The target is an HPF/RaiA family ribosome-associated protein from Burkholderiales.

Target sequence: MQVFFNSRHPLATDLRPLAERRVRFVLRRLGWLVPRAEVQLSDVNGPRGGIDKRCQVELRTEGAGSVVVTAVASDWRTALDSALARAARFLMRQWRRANDARRMRQRLAQRERATP

Starting nanobody (VHH), numbered sequentially along the chain: EVQLVESGGGVVQPGGSLRLSCAASGFTFSNYQMEWVRQAPGKGPEWVSSITGIEGIELYADSVKGRFTISRDNSKNTLYLQMNSLRPEDTALYYCARGVPLLFGGGILLYDYSSQGTLVTVSS

Computed backbone of the complex, before any changes:
Amino acid sequence: MQVFFNSRHPLATDLRPLAERRVRFVLRRLGWLVPRAEVQLSDVNGPRGGIDKRCQVELRTEGAGSVVVTAVASDWRTALDSALARAARFLMRQWRRANDARRMRQRLAQRERATP
Amino acid sequence: EVQLVESGGGVVQPGGSLRLSCAASGFTFSNYQMEWVRQAPGKGPEWVSSITGIEGIELYADSVKGRFTISRDNSKNTLYLQMNSLRPEDTALYYCARGVPLLFGGGILLYDYSSQGTLVTVSS
């Protein structure tokens, strides 16, 4: 898995090593499915409440295009972990659905071939 | 009755931009994954982009990644597609659809309702 980091905010640049480590850890069992991950950190100008740090995670997948997840939080580490957790859960759900469909088709084909 | 009505198509030069909208009614919009699909002259339907309902997870075909942005406003029951850096090969009928999640390894796009389509022409 290749991990890319992108930030336009000077203070977010110091988070590159953490972001790369978190991506590799959270997605450690999905590396075969996700050859490339990209993390983008930014600051969002919105209503003042301290929730203005944005993290976008883009995951390139085998055969299903690119998956983009965005989270906003009061700090970049929380936004990053939120985006990664949501991305991982989404990919696991989609993988389970694909595996279930494949198993069902295999069982039906085996039953048709197994007639006397 | 499920209704999907899109707008925003037109003629634009290469490198230009367009924003498509799709107004939804007759169902709980936020519960459904929504799709943009296009069909070029003489070709079959091509999946462009998807966005999940509440989670807002975006999916993009490799052909449009980095140039197109899908979004939704659940308070307005509206789906959007921002198309930047348009190319002649993006010329197609674009329509929105209420989708079934994509399956890995097949790229199969299943949807139960779609709009009629808006023509996007990218030419010099």

All structures and binding outcomes here are computed predictions, not laboratory measurements.

## Design 1: E58→S

Summary for E58→S: a large predicted setback against the starting nanobody, the first incumbent. Binder E58 lies against target strand residue V68, and their backbones share a hydrogen bond. Serine has the same backbone groups, yet the variant cannot be placed reliably on the target, so the cause is unclear.

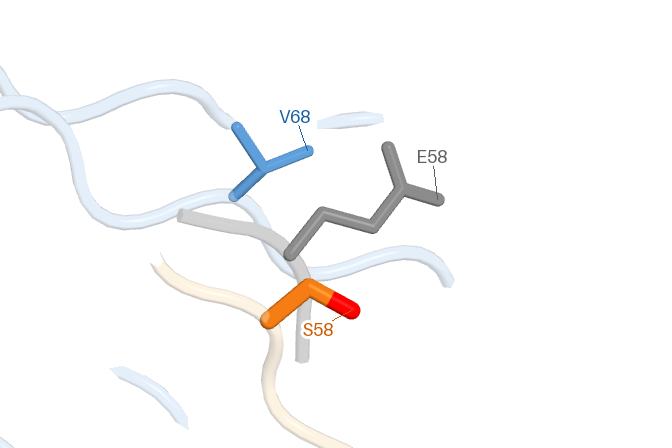
Binder E58→S beside target V68, with the old side chain in gray, the new one in orange and the target in blue. Each close-up shows one of several predicted models, with close polar atoms joined by dashes; the text counts only contacts that most of the models share.

## Design 2: I57→R and E58→L

Logged I57→R with E58→L. Predicted affinity for the target: much worse. Binder I57 rests on target V69 and F90, and the variant has no dependable binding position. A charged arginine probably suits this hydrophobic patch poorly, though its effect cannot be separated from that of the leucine.

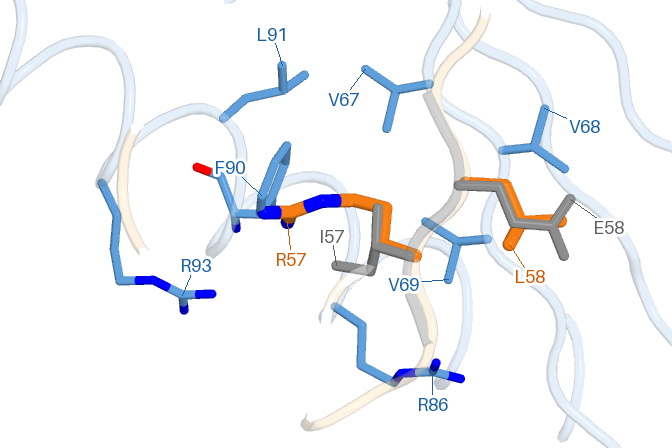
Binder I57→R and E58→L, laid onto the incumbent's pose, near target V68, V69 and F90.

## Design 3: E58→T and Y111→F

Consequence of E58→T with Y111→F: greatly weakened predicted binding. In the incumbent, binder E58 meets target V68, while binder Y111 makes no lasting contact. That points tentatively to position 58, but the new complex is too uncertain to assign the loss.

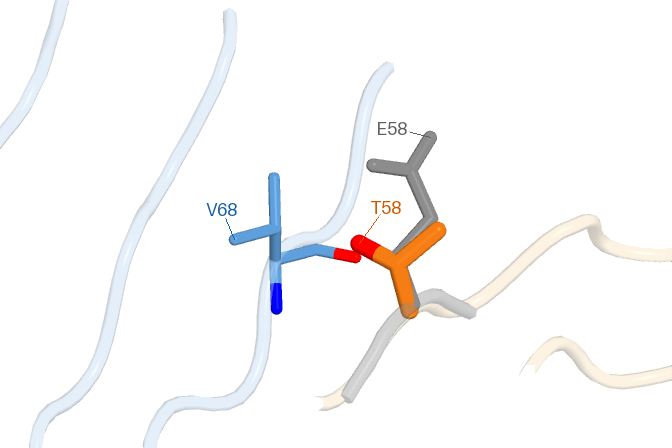
Binder E58→T, laid onto the incumbent's pose, beside target V68.

## Design 4: E58→V

Summary for E58→V: a predicted setback. Valine could in principle offer target V68 a hydrophobic partner while retaining the backbone hydrogen bond. No convincing arrangement emerges, however, which suggests that matching a neighbour's hydrophobicity is not enough here.

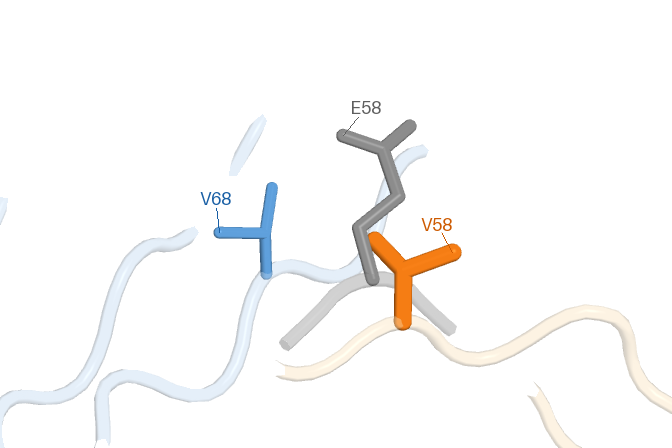
Binder E58→V beside target V68.

## Design 5: I57→F and P101→N

Logged I57→F with P101→N. Modelled affinity: much worse. Binder I57 sits against target V69 and F90, while binder P101 only grazes target Q94 and R97. The ring may crowd the first site, or asparagine may alter the loop at the second. Without a reliable placement, neither explanation can be singled out.

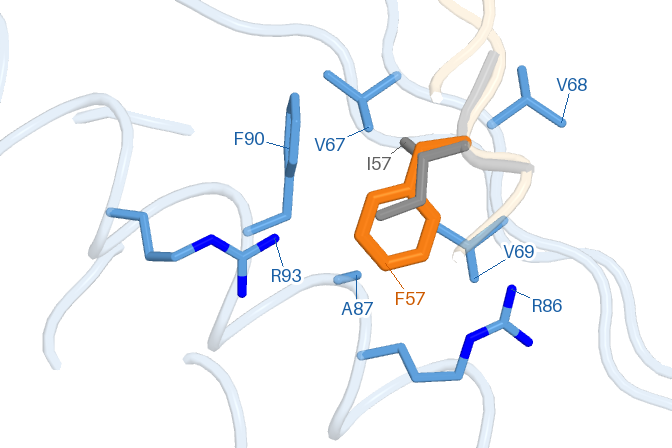
Binder I57→F, laid onto the incumbent's pose, near target V69, A87 and F90.

## Design 6: G56→E and Y111→F

Consequence of G56→E with Y111→F: strengthened predicted binding. Both replacements carry forward in the new incumbent.

Binder G56 brushes target V68, whereas E56 has no consistent target partner, and neither residue at binder position 111 has one. The contacts therefore do not explain the gain. Replacing glycine restricts the backbone, and removing tyrosine's hydroxyl makes the ring less polar, so either might act indirectly through the nanobody's own shape.

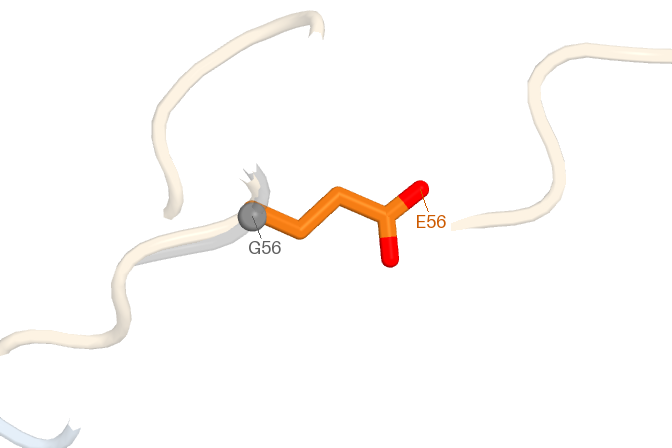
Binder G56→E, with no target residue close enough to be drawn.

## Design 7: E58→Q and L103→Y

Summary for E58→Q with L103→Y: a predicted setback. Glutamine retains the backbone hydrogen bond to target V68. Binder L103 nestles against target A64 and Q94, but tyrosine holds neither contact. The larger ring may fit this spot poorly, although the glutamine could also contribute to the loss.

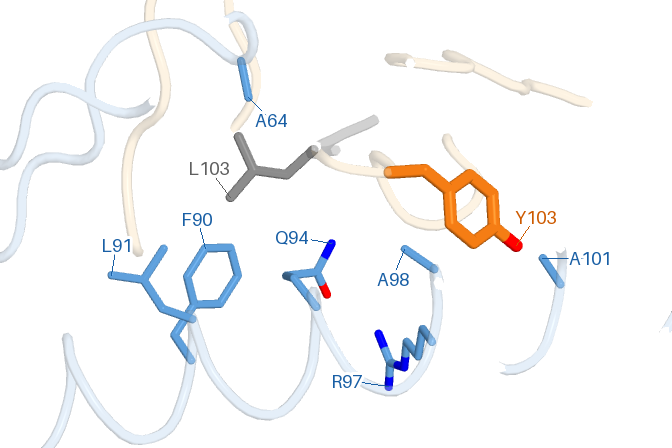
Binder L103→Y near target A64, F90, Q94 and R97.

## Design 8: E58→A and P101→S

Logged E58→A with P101→S. Expected affinity: much worse. The incumbent pairs binder E58 with the backbone of target V68 and sets P101 lightly against target Q94; the variant has no trustworthy placement. Alanine favors strands only weakly and serine lacks proline's rigidity, so either might loosen the binding surface.

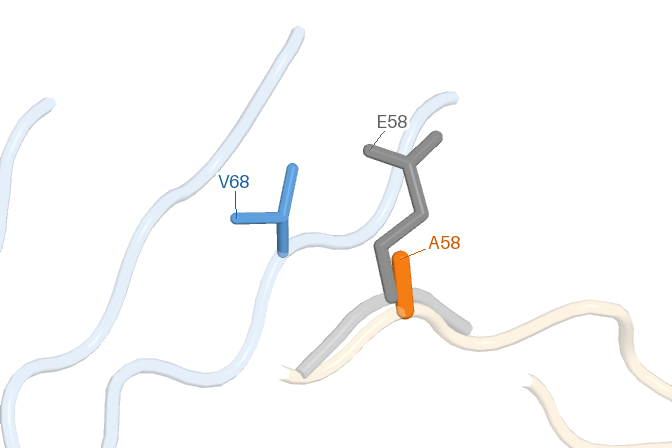
Binder E58→A beside target V68.

## Design 9: E58→S

Consequence of E58→S, now alongside binder E56 and F111: weakened predicted binding. This time the complex can be read, and serine keeps the backbone hydrogen bond to target V68. The side chain thus appears to matter in some way that the contacts do not reveal.

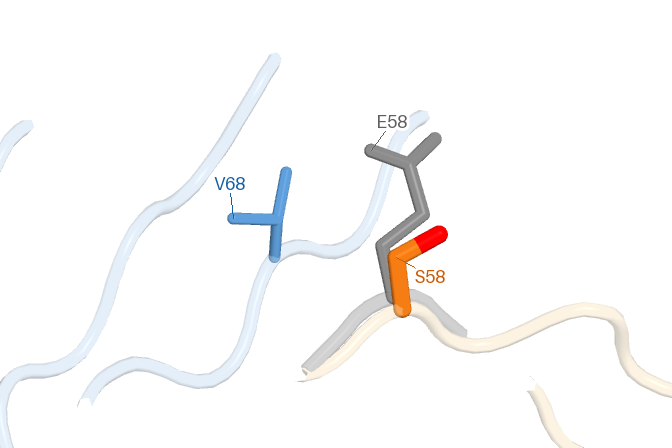
Binder E58→S next to target V68.

## Design 10: E58→F

Summary for E58→F: a predicted setback. Phenylalanine preserves the backbone bond and adds contact with target V68, while binder L102 newly reaches target A98. The added contacts do not translate into a better design, and the offsetting cost is not apparent.

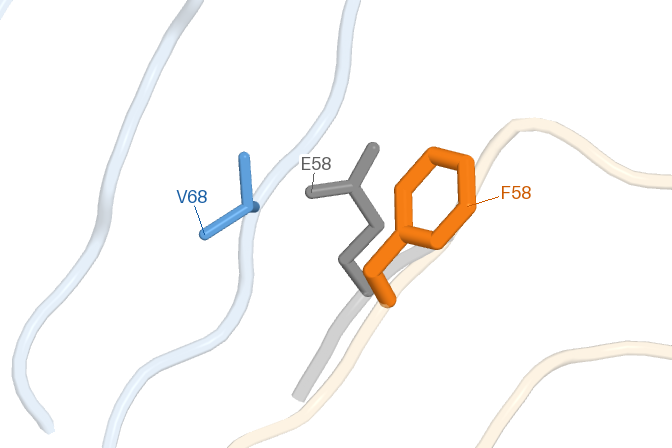
Binder E58→F beside target V68.

## Design 11: L59→E

Logged L59→E. Predicted affinity for the target: much worse. Binder L59 lies against V67 on a target strand and F90 on a target helix. With glutamate, the nanobody finds no well-defined position. This single replacement puts a charge where a hydrophobic side chain meets nonpolar partners, and the cost of stripping water from that charge is a likely reason for the loss.

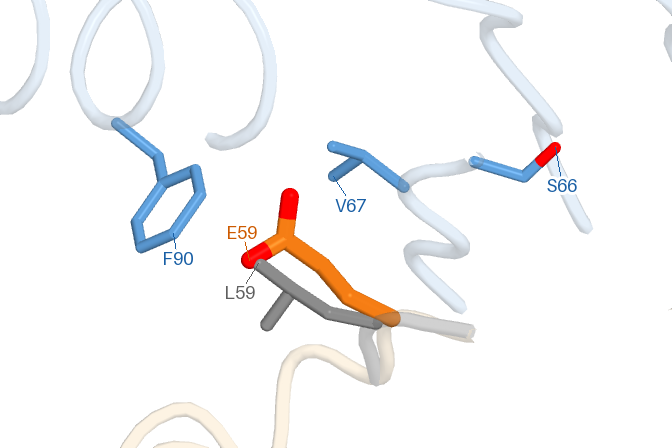
Binder L59→E, laid onto the incumbent's pose, near target S66, V67 and F90.

## Design 12: E58→Y

Consequence of E58→Y: weakened binding in the prediction. Like phenylalanine, tyrosine keeps the backbone bond and leans on target V68. Neither ring matches glutamate, so extra aromatic contact with this part of the strand seems to bring no net benefit.

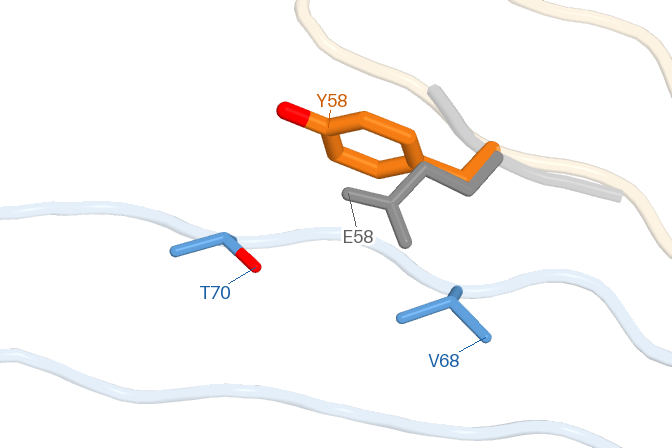
Binder E58→Y near target V68 and T70.

## Design 13: P101→L

Summary for P101→L: a large predicted improvement. This design becomes the incumbent, carrying L101 together with E56 and F111.

Leucine itself makes only glancing contact, with target A64 as well as the Q94 that proline already skims. The clearer changes are nearby: binder L103 gains a backbone-to-backbone hydrogen bond with target A64, and binder F104 gains contact with target T61. Proline's ring constrains the backbone, so removing it plausibly lets this binder loop settle against the target's loop.

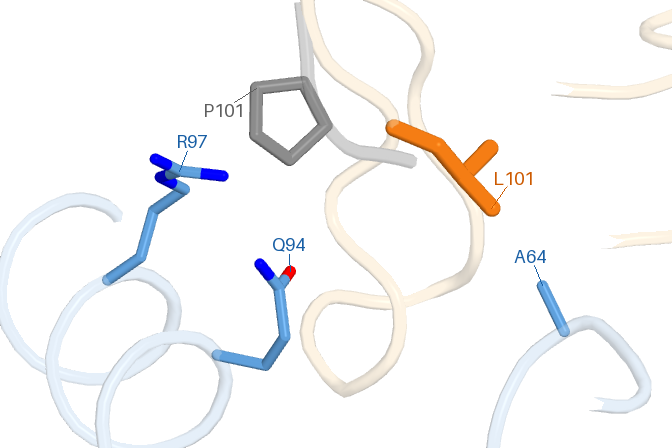
Binder P101→L near target A64, Q94 and R97.

## Design 14: L101→F and I108→A

Logged L101→F with I108→A. Computed affinity: roughly maintained, and the incumbent stays. Phenylalanine touches target A64 and Q94 as lightly as leucine does, and binder position 108 has no regular target contact before or after. Binder L103 loses its backbone bond to target A64 but gains contact with target V67. Position 101 may not need leucine specifically, though the two replacements could offset each other.

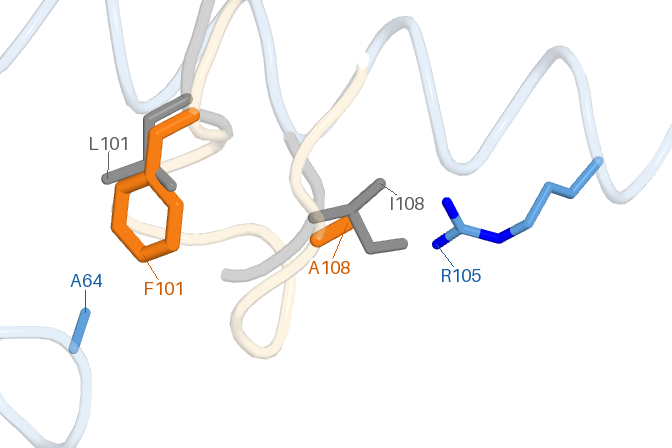
Binder L101→F and I108→A, with target A64 and R105.

## Design 15: E58→L

Consequence of E58→L: predicted binding is about preserved, and the replacement is not carried forward. The backbone bond to target V68 persists, and binder L103 gains a hydrogen bond involving the backbone with target Q94. A negative charge thus seems dispensable at binder position 58, at least in this incumbent.

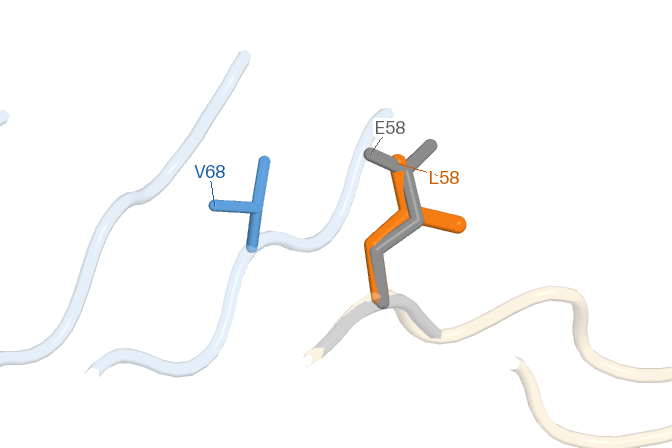
Binder E58→L beside target V68.

## Design 16: I57→L and E58→M

Summary for I57→L with E58→M: a large predicted setback. Locally little changes, as leucine still meets target V69 and F90 and methionine still pairs with the backbone of target V68. Farther away, binder L103 loses its bond to target A64, while binder L101 and L103 gain hydrogen bonds to target Q94.

Altered shape at 57 or 58 may shift how the nanobody sits. The lost bond is not a sufficient explanation, since design 14 loses it without a clear penalty.

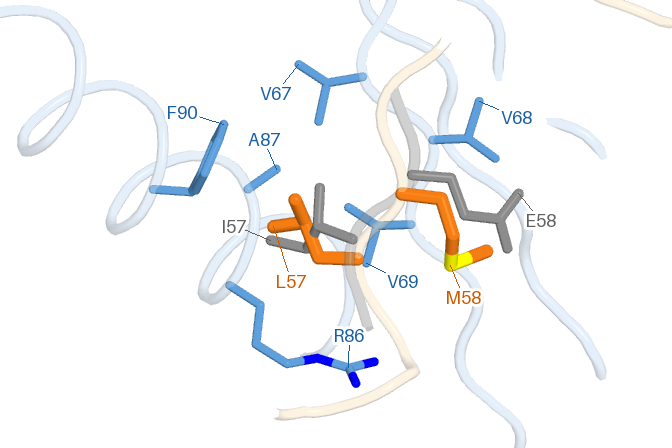
Binder I57→L and E58→M near target V68, V69 and F90.

## Design 17: I57→Y and E58→M

Logged I57→Y with E58→M. Modelled affinity: much worse. The incumbent's contacts with target V68, V69 and F90 give way to an uncertain complex. Tyrosine may be too bulky for the isoleucine site, but methionine is shared with design 16 and could contribute to both losses.

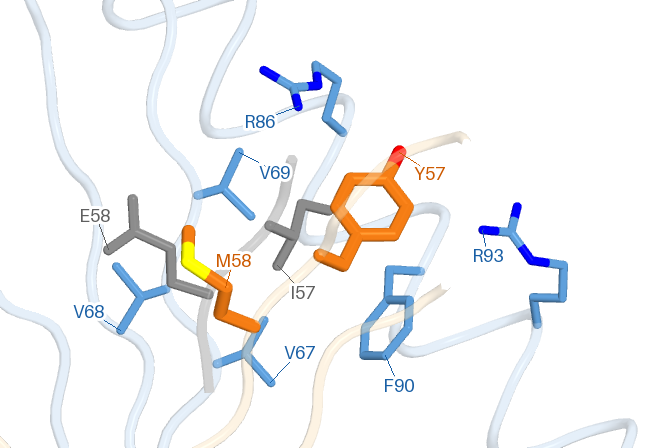
Binder I57→Y and E58→M near target V68, V69, F90 and R93.

## Design 18: E58→A and L103→N

Consequence of E58→A with L103→N: greatly weakened predicted binding. In the incumbent, binder E58 bonds to target V68, while L103 bonds to target A64 and rests against A64 and Q94. The variant cannot be positioned with confidence. Polar asparagine may substitute poorly for leucine, but alanine also appears in design 8 and may share responsibility.

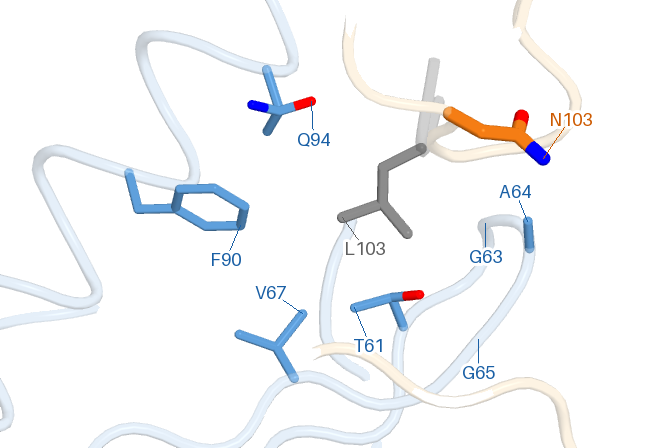
Binder L103→N, laid onto the incumbent's pose, near target T61, A64, V67 and Q94.

## Design 19: E58→V

Summary for E58→V, now alongside binder L101: a large predicted setback. Valine keeps the backbone bond and adds contact with target V68, and binder L59 picks up contact with target V67. Binder L103 trades its hydrogen bond with target A64 for one with Q94. Since leucine is tolerated in the same incumbent, valine's shape, branched close to the backbone, is a likelier cause than the loss of charge.

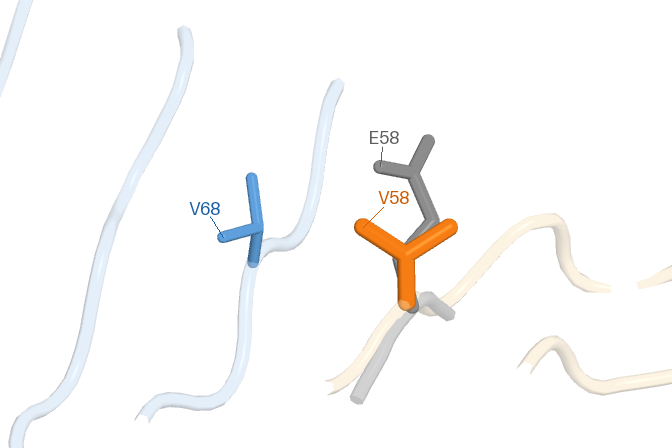
Binder E58→V next to target V68.

## The final incumbent

Design 13 is the best overall. It carries G56→E, P101→L and Y111→F and is predicted to bind far better than the starting nanobody, with moderate confidence in the modelled interface.

Final sequence: EVQLVESGGGVVQPGGSLRLSCAASGFTFSNYQMEWVRQAPGKGPEWVSSITGIEEIELYADSVKGRFTISRDNSKNTLYLQMNSLRPEDTALYYCARGVLLLFGGGILLFDYSSQGTLVTVSS

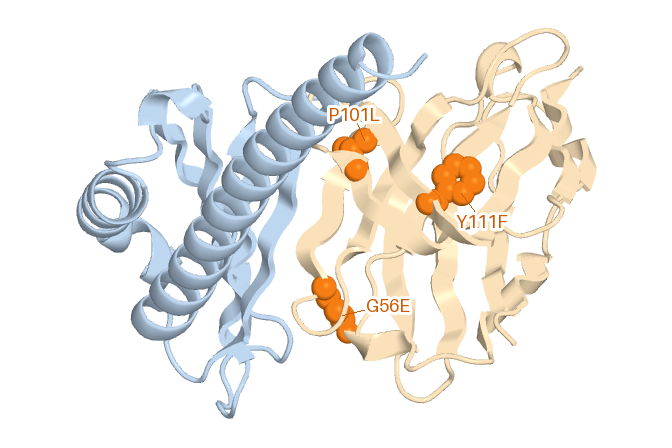
The whole final complex, with the target in pale blue, the binder in pale orange and the side chains from G56→E, P101→L and Y111→F as orange spheres.

## What this target wants

The predictions favor a binder that pairs with the target's strand and covers the hydrophobic surface beside it. The backbones of binder E58 and Y60 bond to target V68 and S66, respectively. Binder T52, I57 and L59 gather around target F90, with I57 also reaching V69. Two salt bridges accompany this core, binder E55 to target R93 and binder K65 to target E58, though neither is tested by replacement.

A second anchor is the binder loop at 100 to 104. V100 and L102 meet target R97, L103 engages target A64 and Q94, and the aromatic F104, also untested, lies among target L33, T61, L91, Q94 and W95. Leucine in place of proline at 101 gives the clearest predicted gain, apparently by helping its neighbours. E56 and F111 are favored as a pair, for reasons the contacts leave open.

The predictions also favor retaining the aliphatic binder residues I57, L59 and L103, although the evidence at 57 and 103 comes only from paired replacements. Binder position 58 does best with glutamate, or leucine in the final background. They argue against serine, valine, phenylalanine or tyrosine there, even where these add contact, and against a negative charge at 59.